User: What surface does this minibinder cover on its target, a MerR family transcriptional regulator from Streptosporangiales?

Target: MSLPMDDEHAALFTVGQVADMLEVQQAFLRRIDTQQVVSPQRSAGGQRRYSRSEIGRIQQVVTMMDQGMTLPAIRHIIELQHQLAEITRERDELAARLAAHTRGSASDERAGEGGDESSR

Starting binder: HLSTKEQAEVLRQRAAEYTDEMMARARAEGGEGDPATRRQLRQLRFEKFFAKYSAEVIAEYGDEYGEDSEATRRLLVEHARFVDHLGALAAQ

Here is the predicted structure of the unmutated complex.
Amino acid sequence: MSLPMDDEHAALFTVGQVADMLEVQQAFLRRIDTQQVVSPQRSAGGQRRYSRSEIGRIQQVVTMMDQGMTLPAIRHIIELQHQLAEITRERDELAARLAAHTRGSASDERAGEGGDESSR
Amino acid sequence: HLSTKEQAEVLRQRAAEYTDEMMARARAEGGEGDPATRRQLRQLRFEKFFAKYSAEVIAEYGDEYGEDSEATRRLLVEHARFVDHLGALAAQ
């Protein structure tokens, strides 16, 4: 059974806790949520709850802003990273299916050879 | 027997001590304004506050599920390992 602390996607931390961890204003966190740069899950009471994974993404946003990037530019970069991750995942899946097919074909060829020899 | 809240508080204080020590060392050894030193200090501050708020989550689990619950005890074990790791880094 996966525990909340072990799951990097589990929504554990409040907006105030994240603001404190990262030395940012809560208004900043709400702004990047509103602009869909980093959007946390909501608790039953509607309160924003952030996962470790989302905190990591916010750290990246803060770093880019410190380097002088505008929020629209950061949003675009994050969108491109998302698209790249999806393309990479699709490519990995296709590669895995190809590898499985190649193993299956080699196994079928070997089985055919063995059966033929043992006929005698 | 220390309660879950007491154990979480011990871990919080140890993590703070380890990260404070490492931050003081980084300041003493690094150049003023050095970008690498600033990144190190920022990461250590994050680790300190992450450990603090993780202890609060553990205390909430102890209250909600009981100190003997597998969920609470596993969270405490995992956080203790994290704090021990900080201690090992501080000792370097």

Model: It covers a largely helical surface where target F13, M21, L22 and I55 form a hydrophobic patch, bordered by acidic D20 and E23. The binder's second helix lies across it, while the third meets the target's N-terminal stretch. All structures and outcomes here are computed, and would take experiments to confirm.

User: The first round changes R to L at position 42 and S to W at position 54. What happens?

Model: The pair is predicted to be harmful, so the start remains the baseline. On the second helix, R42 forms a salt bridge with target D66, and S54 rests against target M5. The variant has no reliable placement, and neither change can be blamed alone.

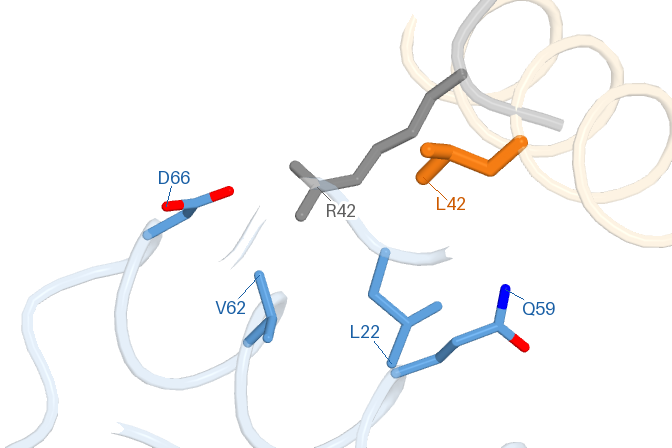
R to L at position 42, with the old side chain gray, the new one orange, and target L22, Q59, V62 and D66 blue. Each close-up shows one of several predicted models, with close polar atoms joined by dashes; some don't hold up in repeat predictions, and the text doesn't count them.

User: What about F to M at position 50?

Model: The modelled interface deteriorates, and F50 stays. Its ring lies against target F13 and R52. Methionine's contacts are uncertain, but a flat ring plausibly suits those neighbours better than a flexible chain.

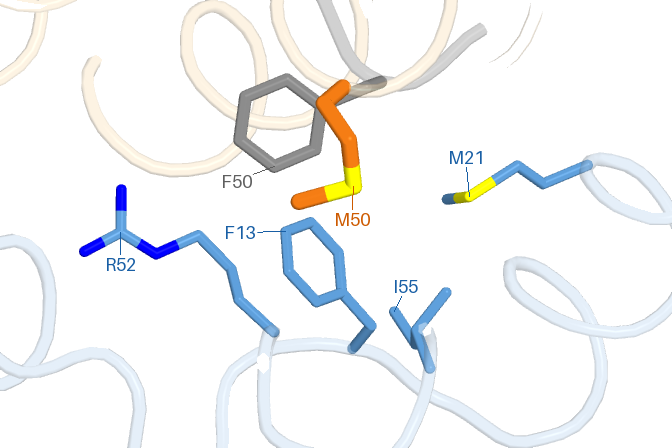
F to M at position 50, near target F13, M21, R52 and I55.

User: And F to I at position 50 with E to L at position 78?

Model: This is expected to be a much weaker binder and is dropped. It removes both the ring beside target F13 and a third-helix charge near target D6. With no dependable pose, their separate effects are unclear.

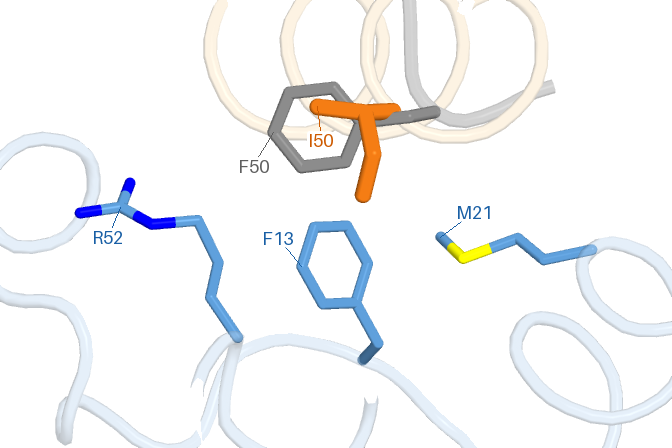
F to I at position 50, overlaid on the earlier pose beside target F13, M21 and R52.

User: How does E to Q at position 78 fare?

Model: The modelled interface improves, making this the baseline. E78 holds a negative charge near target D6, whereas neutral glutamine only brushes target P4 and D6. Relief of repulsion is the likely reason, though the binder also shifts and its R74 loses its packing against target L3.

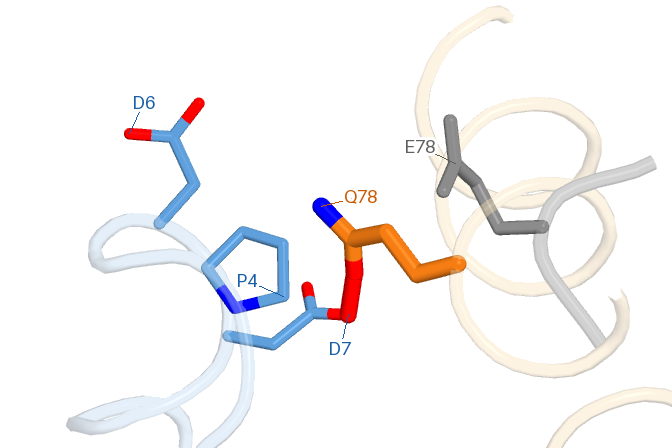
E to Q at position 78, near target P4, D6 and D7.

User: Next, Y to F at position 61 and R to V at position 74?

Model: Together they are predicted to be helpful, and both carry forward. In the shifted pose, either ring at 61 sits against target L12, a nonpolar contact needing no hydroxyl. Position 74 trades a salt bridge with target D6 for a glancing touch on L3. Which change brings the gain is unresolved.

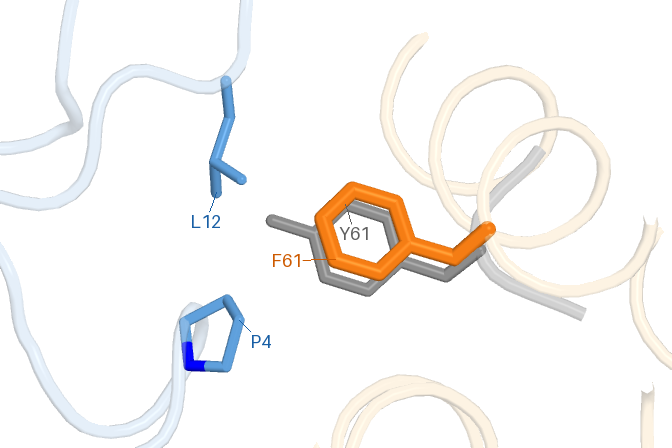
Y to F at position 61, near target P4 and L12.

User: What does F to I at position 46 do?

Model: It is predicted to be very harmful, so F46 remains. The ring nestles among target M21, L22, I55 and Q59. The variant cannot be placed with confidence; shorter, branched isoleucine probably fills that space poorly.

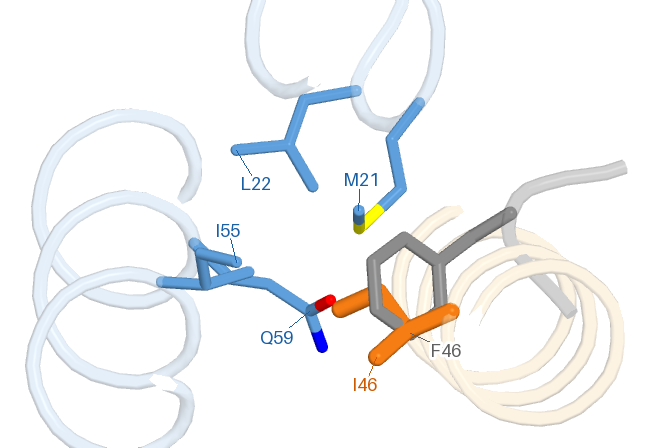
F to I at position 46, among target M21, L22, I55 and Q59.

User: And R to G at position 45?

Model: The modelled interface deteriorates sharply, and the baseline holds. R45 hydrogen-bonds to the backbone of target D20 and lies against E23, forming a salt bridge. No trustworthy pose emerges for glycine, which cannot supply those contacts and may also loosen the helix.

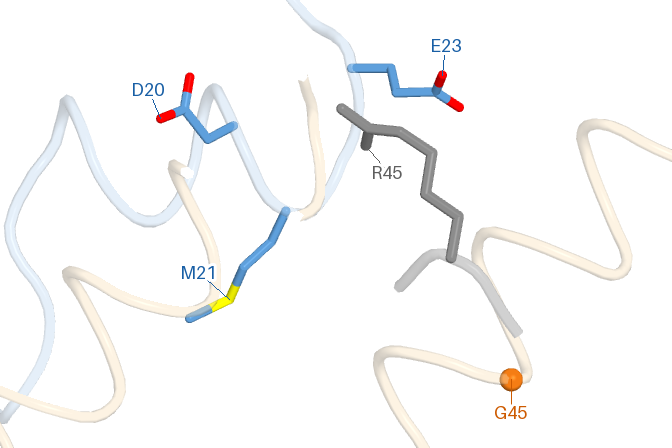
R to G at position 45, overlaid on the earlier pose beside target D20, M21 and E23.

User: What follows from F to K at position 49?

Model: This is expected to be a stronger binder and becomes the baseline. Lysine keeps the ring's packing against target D20 and M21, adding salt bridges to D20 and E23 and a hydrogen bond to the D20 backbone. Binder R45 loses its bond to that backbone, while binder R42 gains one to the backbone of target L22. The acidic edge seems to suit lysine better than a ring.

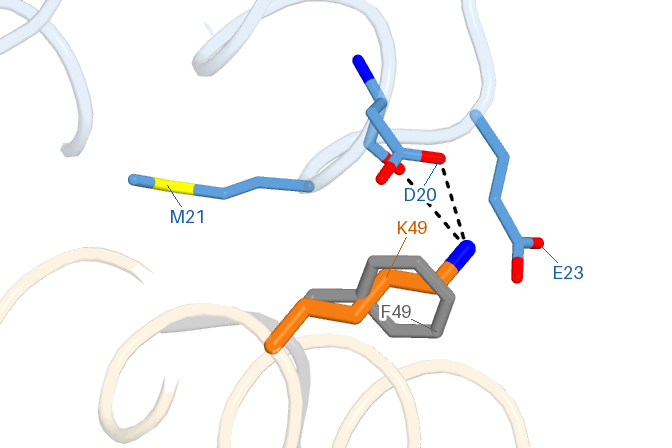
F to K at position 49, near target D20, M21 and E23.

User: How about T to V at position 4 with R to K at position 42?

Model: The pair is predicted to be harmless but brings no gain, so it is not kept. Position 4, on the first helix, has no consistent target contact either way. K42 gives up the bond to target L22 and merely grazes L22, E23, V62 and D66, suggesting that bond is dispensable.

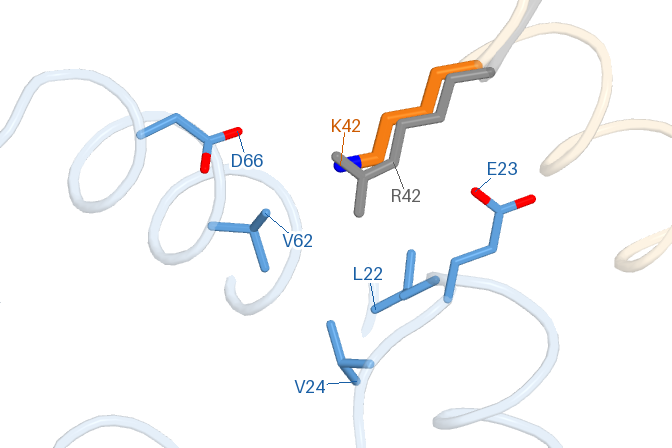
R to K at position 42, near target L22, E23, V24, V62 and D66.

User: And F to S at position 46?

Model: A much weaker binder is expected, and the change is discarded. Serine hydrogen-bonds to the backbone of target M21, apparently poor compensation for the ring's hydrophobic packing.

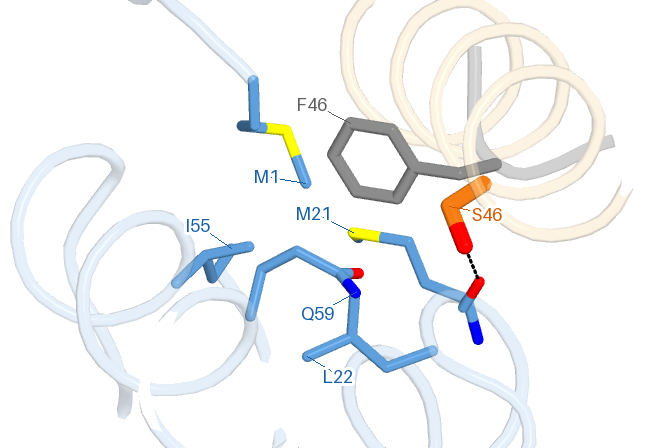
F to S at position 46, near target M21, L22, I55 and Q59.

User: What about F to R at position 46?

Model: The modelled interface deteriorates severely, so phenylalanine stays. Of the ring's partners, arginine keeps only target L22. Binder R42 also loses its backbone bond, and binder R45 its packing against target E23. A charged chain, however long, seems ill suited to this greasy patch.

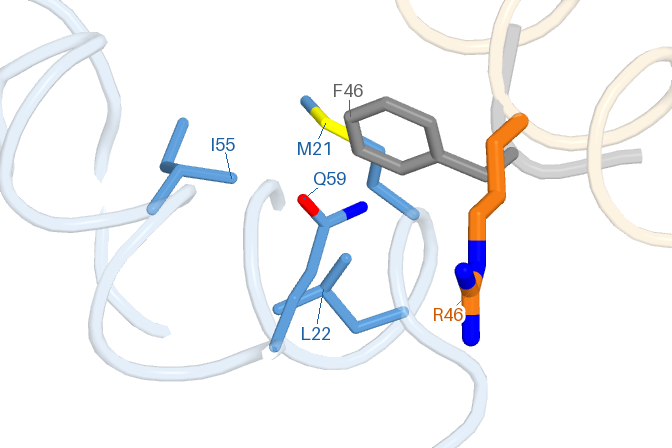
F to R at position 46, among target M21, L22, I55 and Q59.

User: What happens with K to G at position 49?

Model: It is predicted to be harmless, with no advantage, and the baseline keeps lysine. Glycine loses the contacts with target D20 and E23 and scarcely reaches M21, while binder R42 picks up a salt bridge to E23. That may compensate, or lysine's earlier gain may owe much to removing the ring.

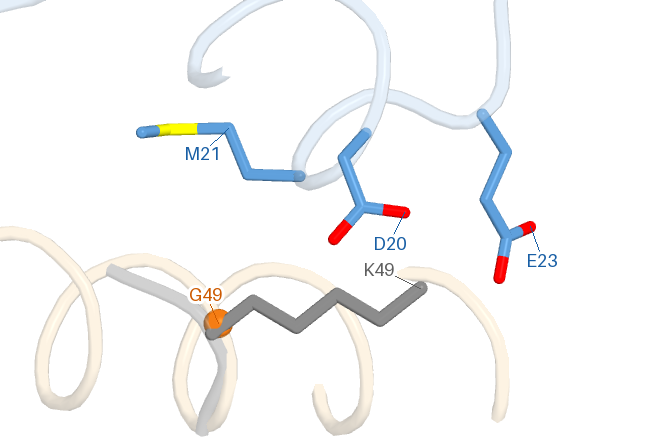
K to G at position 49, near target D20, M21 and E23.

User: And Y to R at position 53?

Model: That is predicted to be highly harmful and is set aside. Y53 lies across target F13, Q17, D20 and M21 and hydrogen-bonds to D20. Arginine yields no reliable pose, and presumably cannot replace that broad aromatic surface.

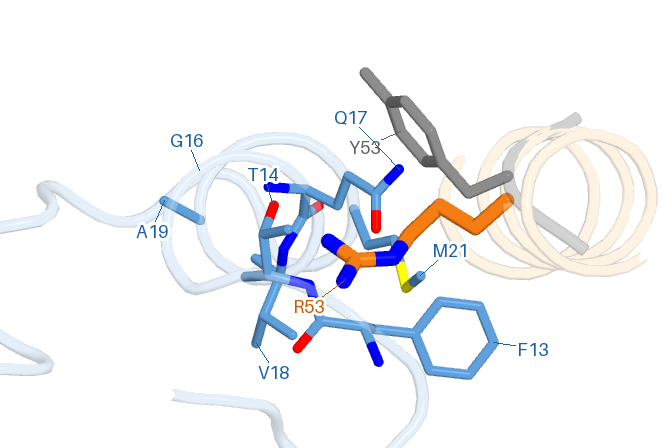
Y to R at position 53, overlaid on the earlier pose near target F13, Q17 and M21.

User: How does R to Y at position 45 turn out?

Model: The variant is expected to be a far weaker binder, so R45 stays. Tyrosine still leans on target E23 but cannot form the salt bridge. Binder K49 loses its own bridge to E23, and binder R42 its backbone bond. Positive charge appears to matter here beyond simple contact.

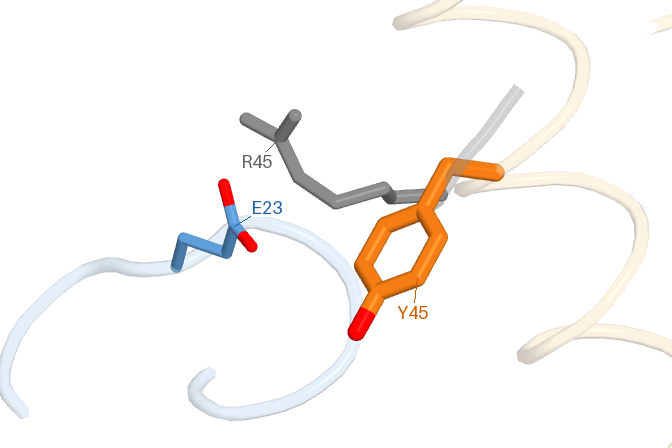
R to Y at position 45, beside target E23.

User: What about F to M at position 50 with Y to Q at position 53?

Model: The modelled interface deteriorates, and neither is kept. M50 retains target F13 and M21 but exchanges R52 for I55. Q53 touches target F13, Q17 and M21 and hydrogen-bonds to Q17 and D20, while binder K52 gains a salt bridge to D20. The added polar contacts apparently do not make up for the rings.

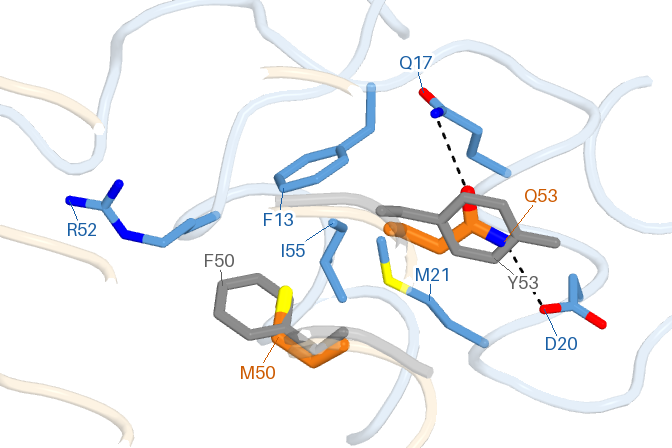
Y to Q at position 53 and F to M at position 50, near target F13, Q17, D20, M21, R52 and I55.

User: And E to A at position 56?

Model: The modelled interface is about as good, so the baseline stands. Alanine gives up a hydrogen bond to target Q17 and only skims it, implying the bond contributes little.

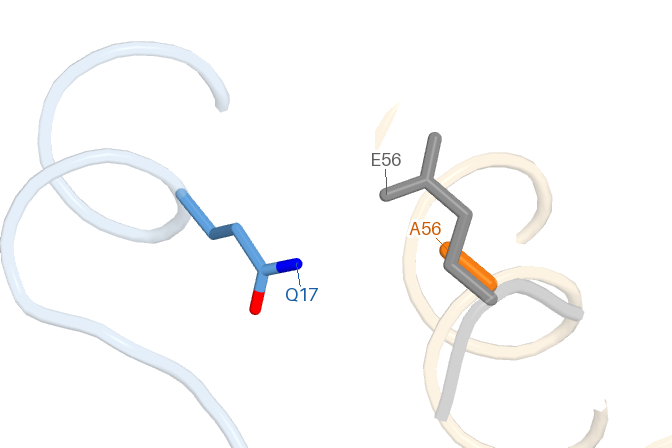
E to A at position 56, beside target Q17.

User: What does K to W at position 49 do?

Model: It is predicted to be very harmful, and lysine remains. Tryptophan keeps contact with target M21 but loses D20 and E23. Binder R42 loses its backbone bond, and binder L75 its packing against target L12. Since glycine is tolerated, bulk is a likelier cause than lost charge alone.

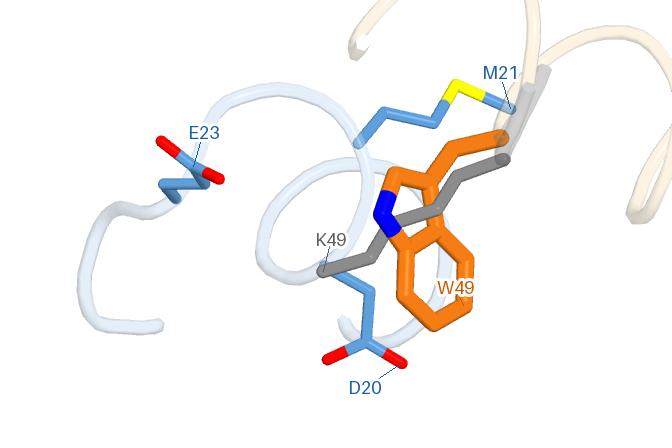
K to W at position 49, near target D20, M21 and E23.

User: Which design ranks best, and what does this target want?

Model: The baseline from round eight ranks best and is expected to be a much stronger binder than the start. It carries F to K at position 49, Y to F at position 61, R to V at position 74 and E to Q at position 78.

Final binder: HLSTKEQAEVLRQRAAEYTDEMMARARAEGGEGDPATRRQLRQLRFEKKFAKYSAEVIAEFGDEYGEDSEATRVLLVQHARFVDHLGALAAQ

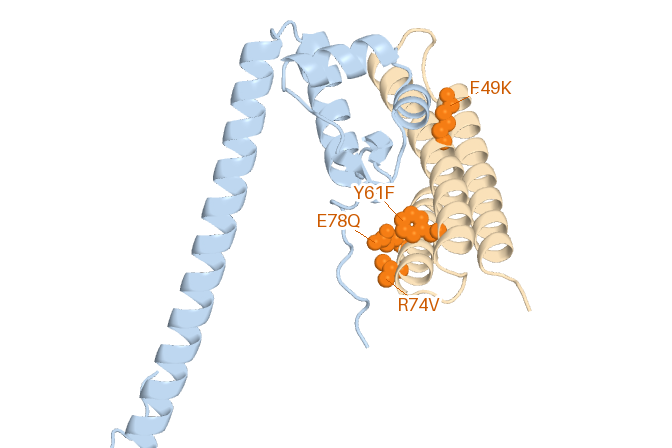
The final complex, with the target pale blue, the binder pale orange and side chains differing from the start as orange spheres.

The predictions favor an aromatic core on the binder's second helix: F46 against target M21, L22 and I55, with F50 and Y53 over target F13 and M21. At the acidic edge, they favor arginine at binder position 45 and lysine at 49, where glycine also serves. Near target D6 they prefer neutral glutamine at 78, while binder F61 and V74 are supported only as a pair. Positions 4, 42 and 56 tolerate valine, lysine and alanine respectively. The predictions argue against replacing the core rings or R45, putting a bulky aromatic at 49, or facing target D6 with a negative charge.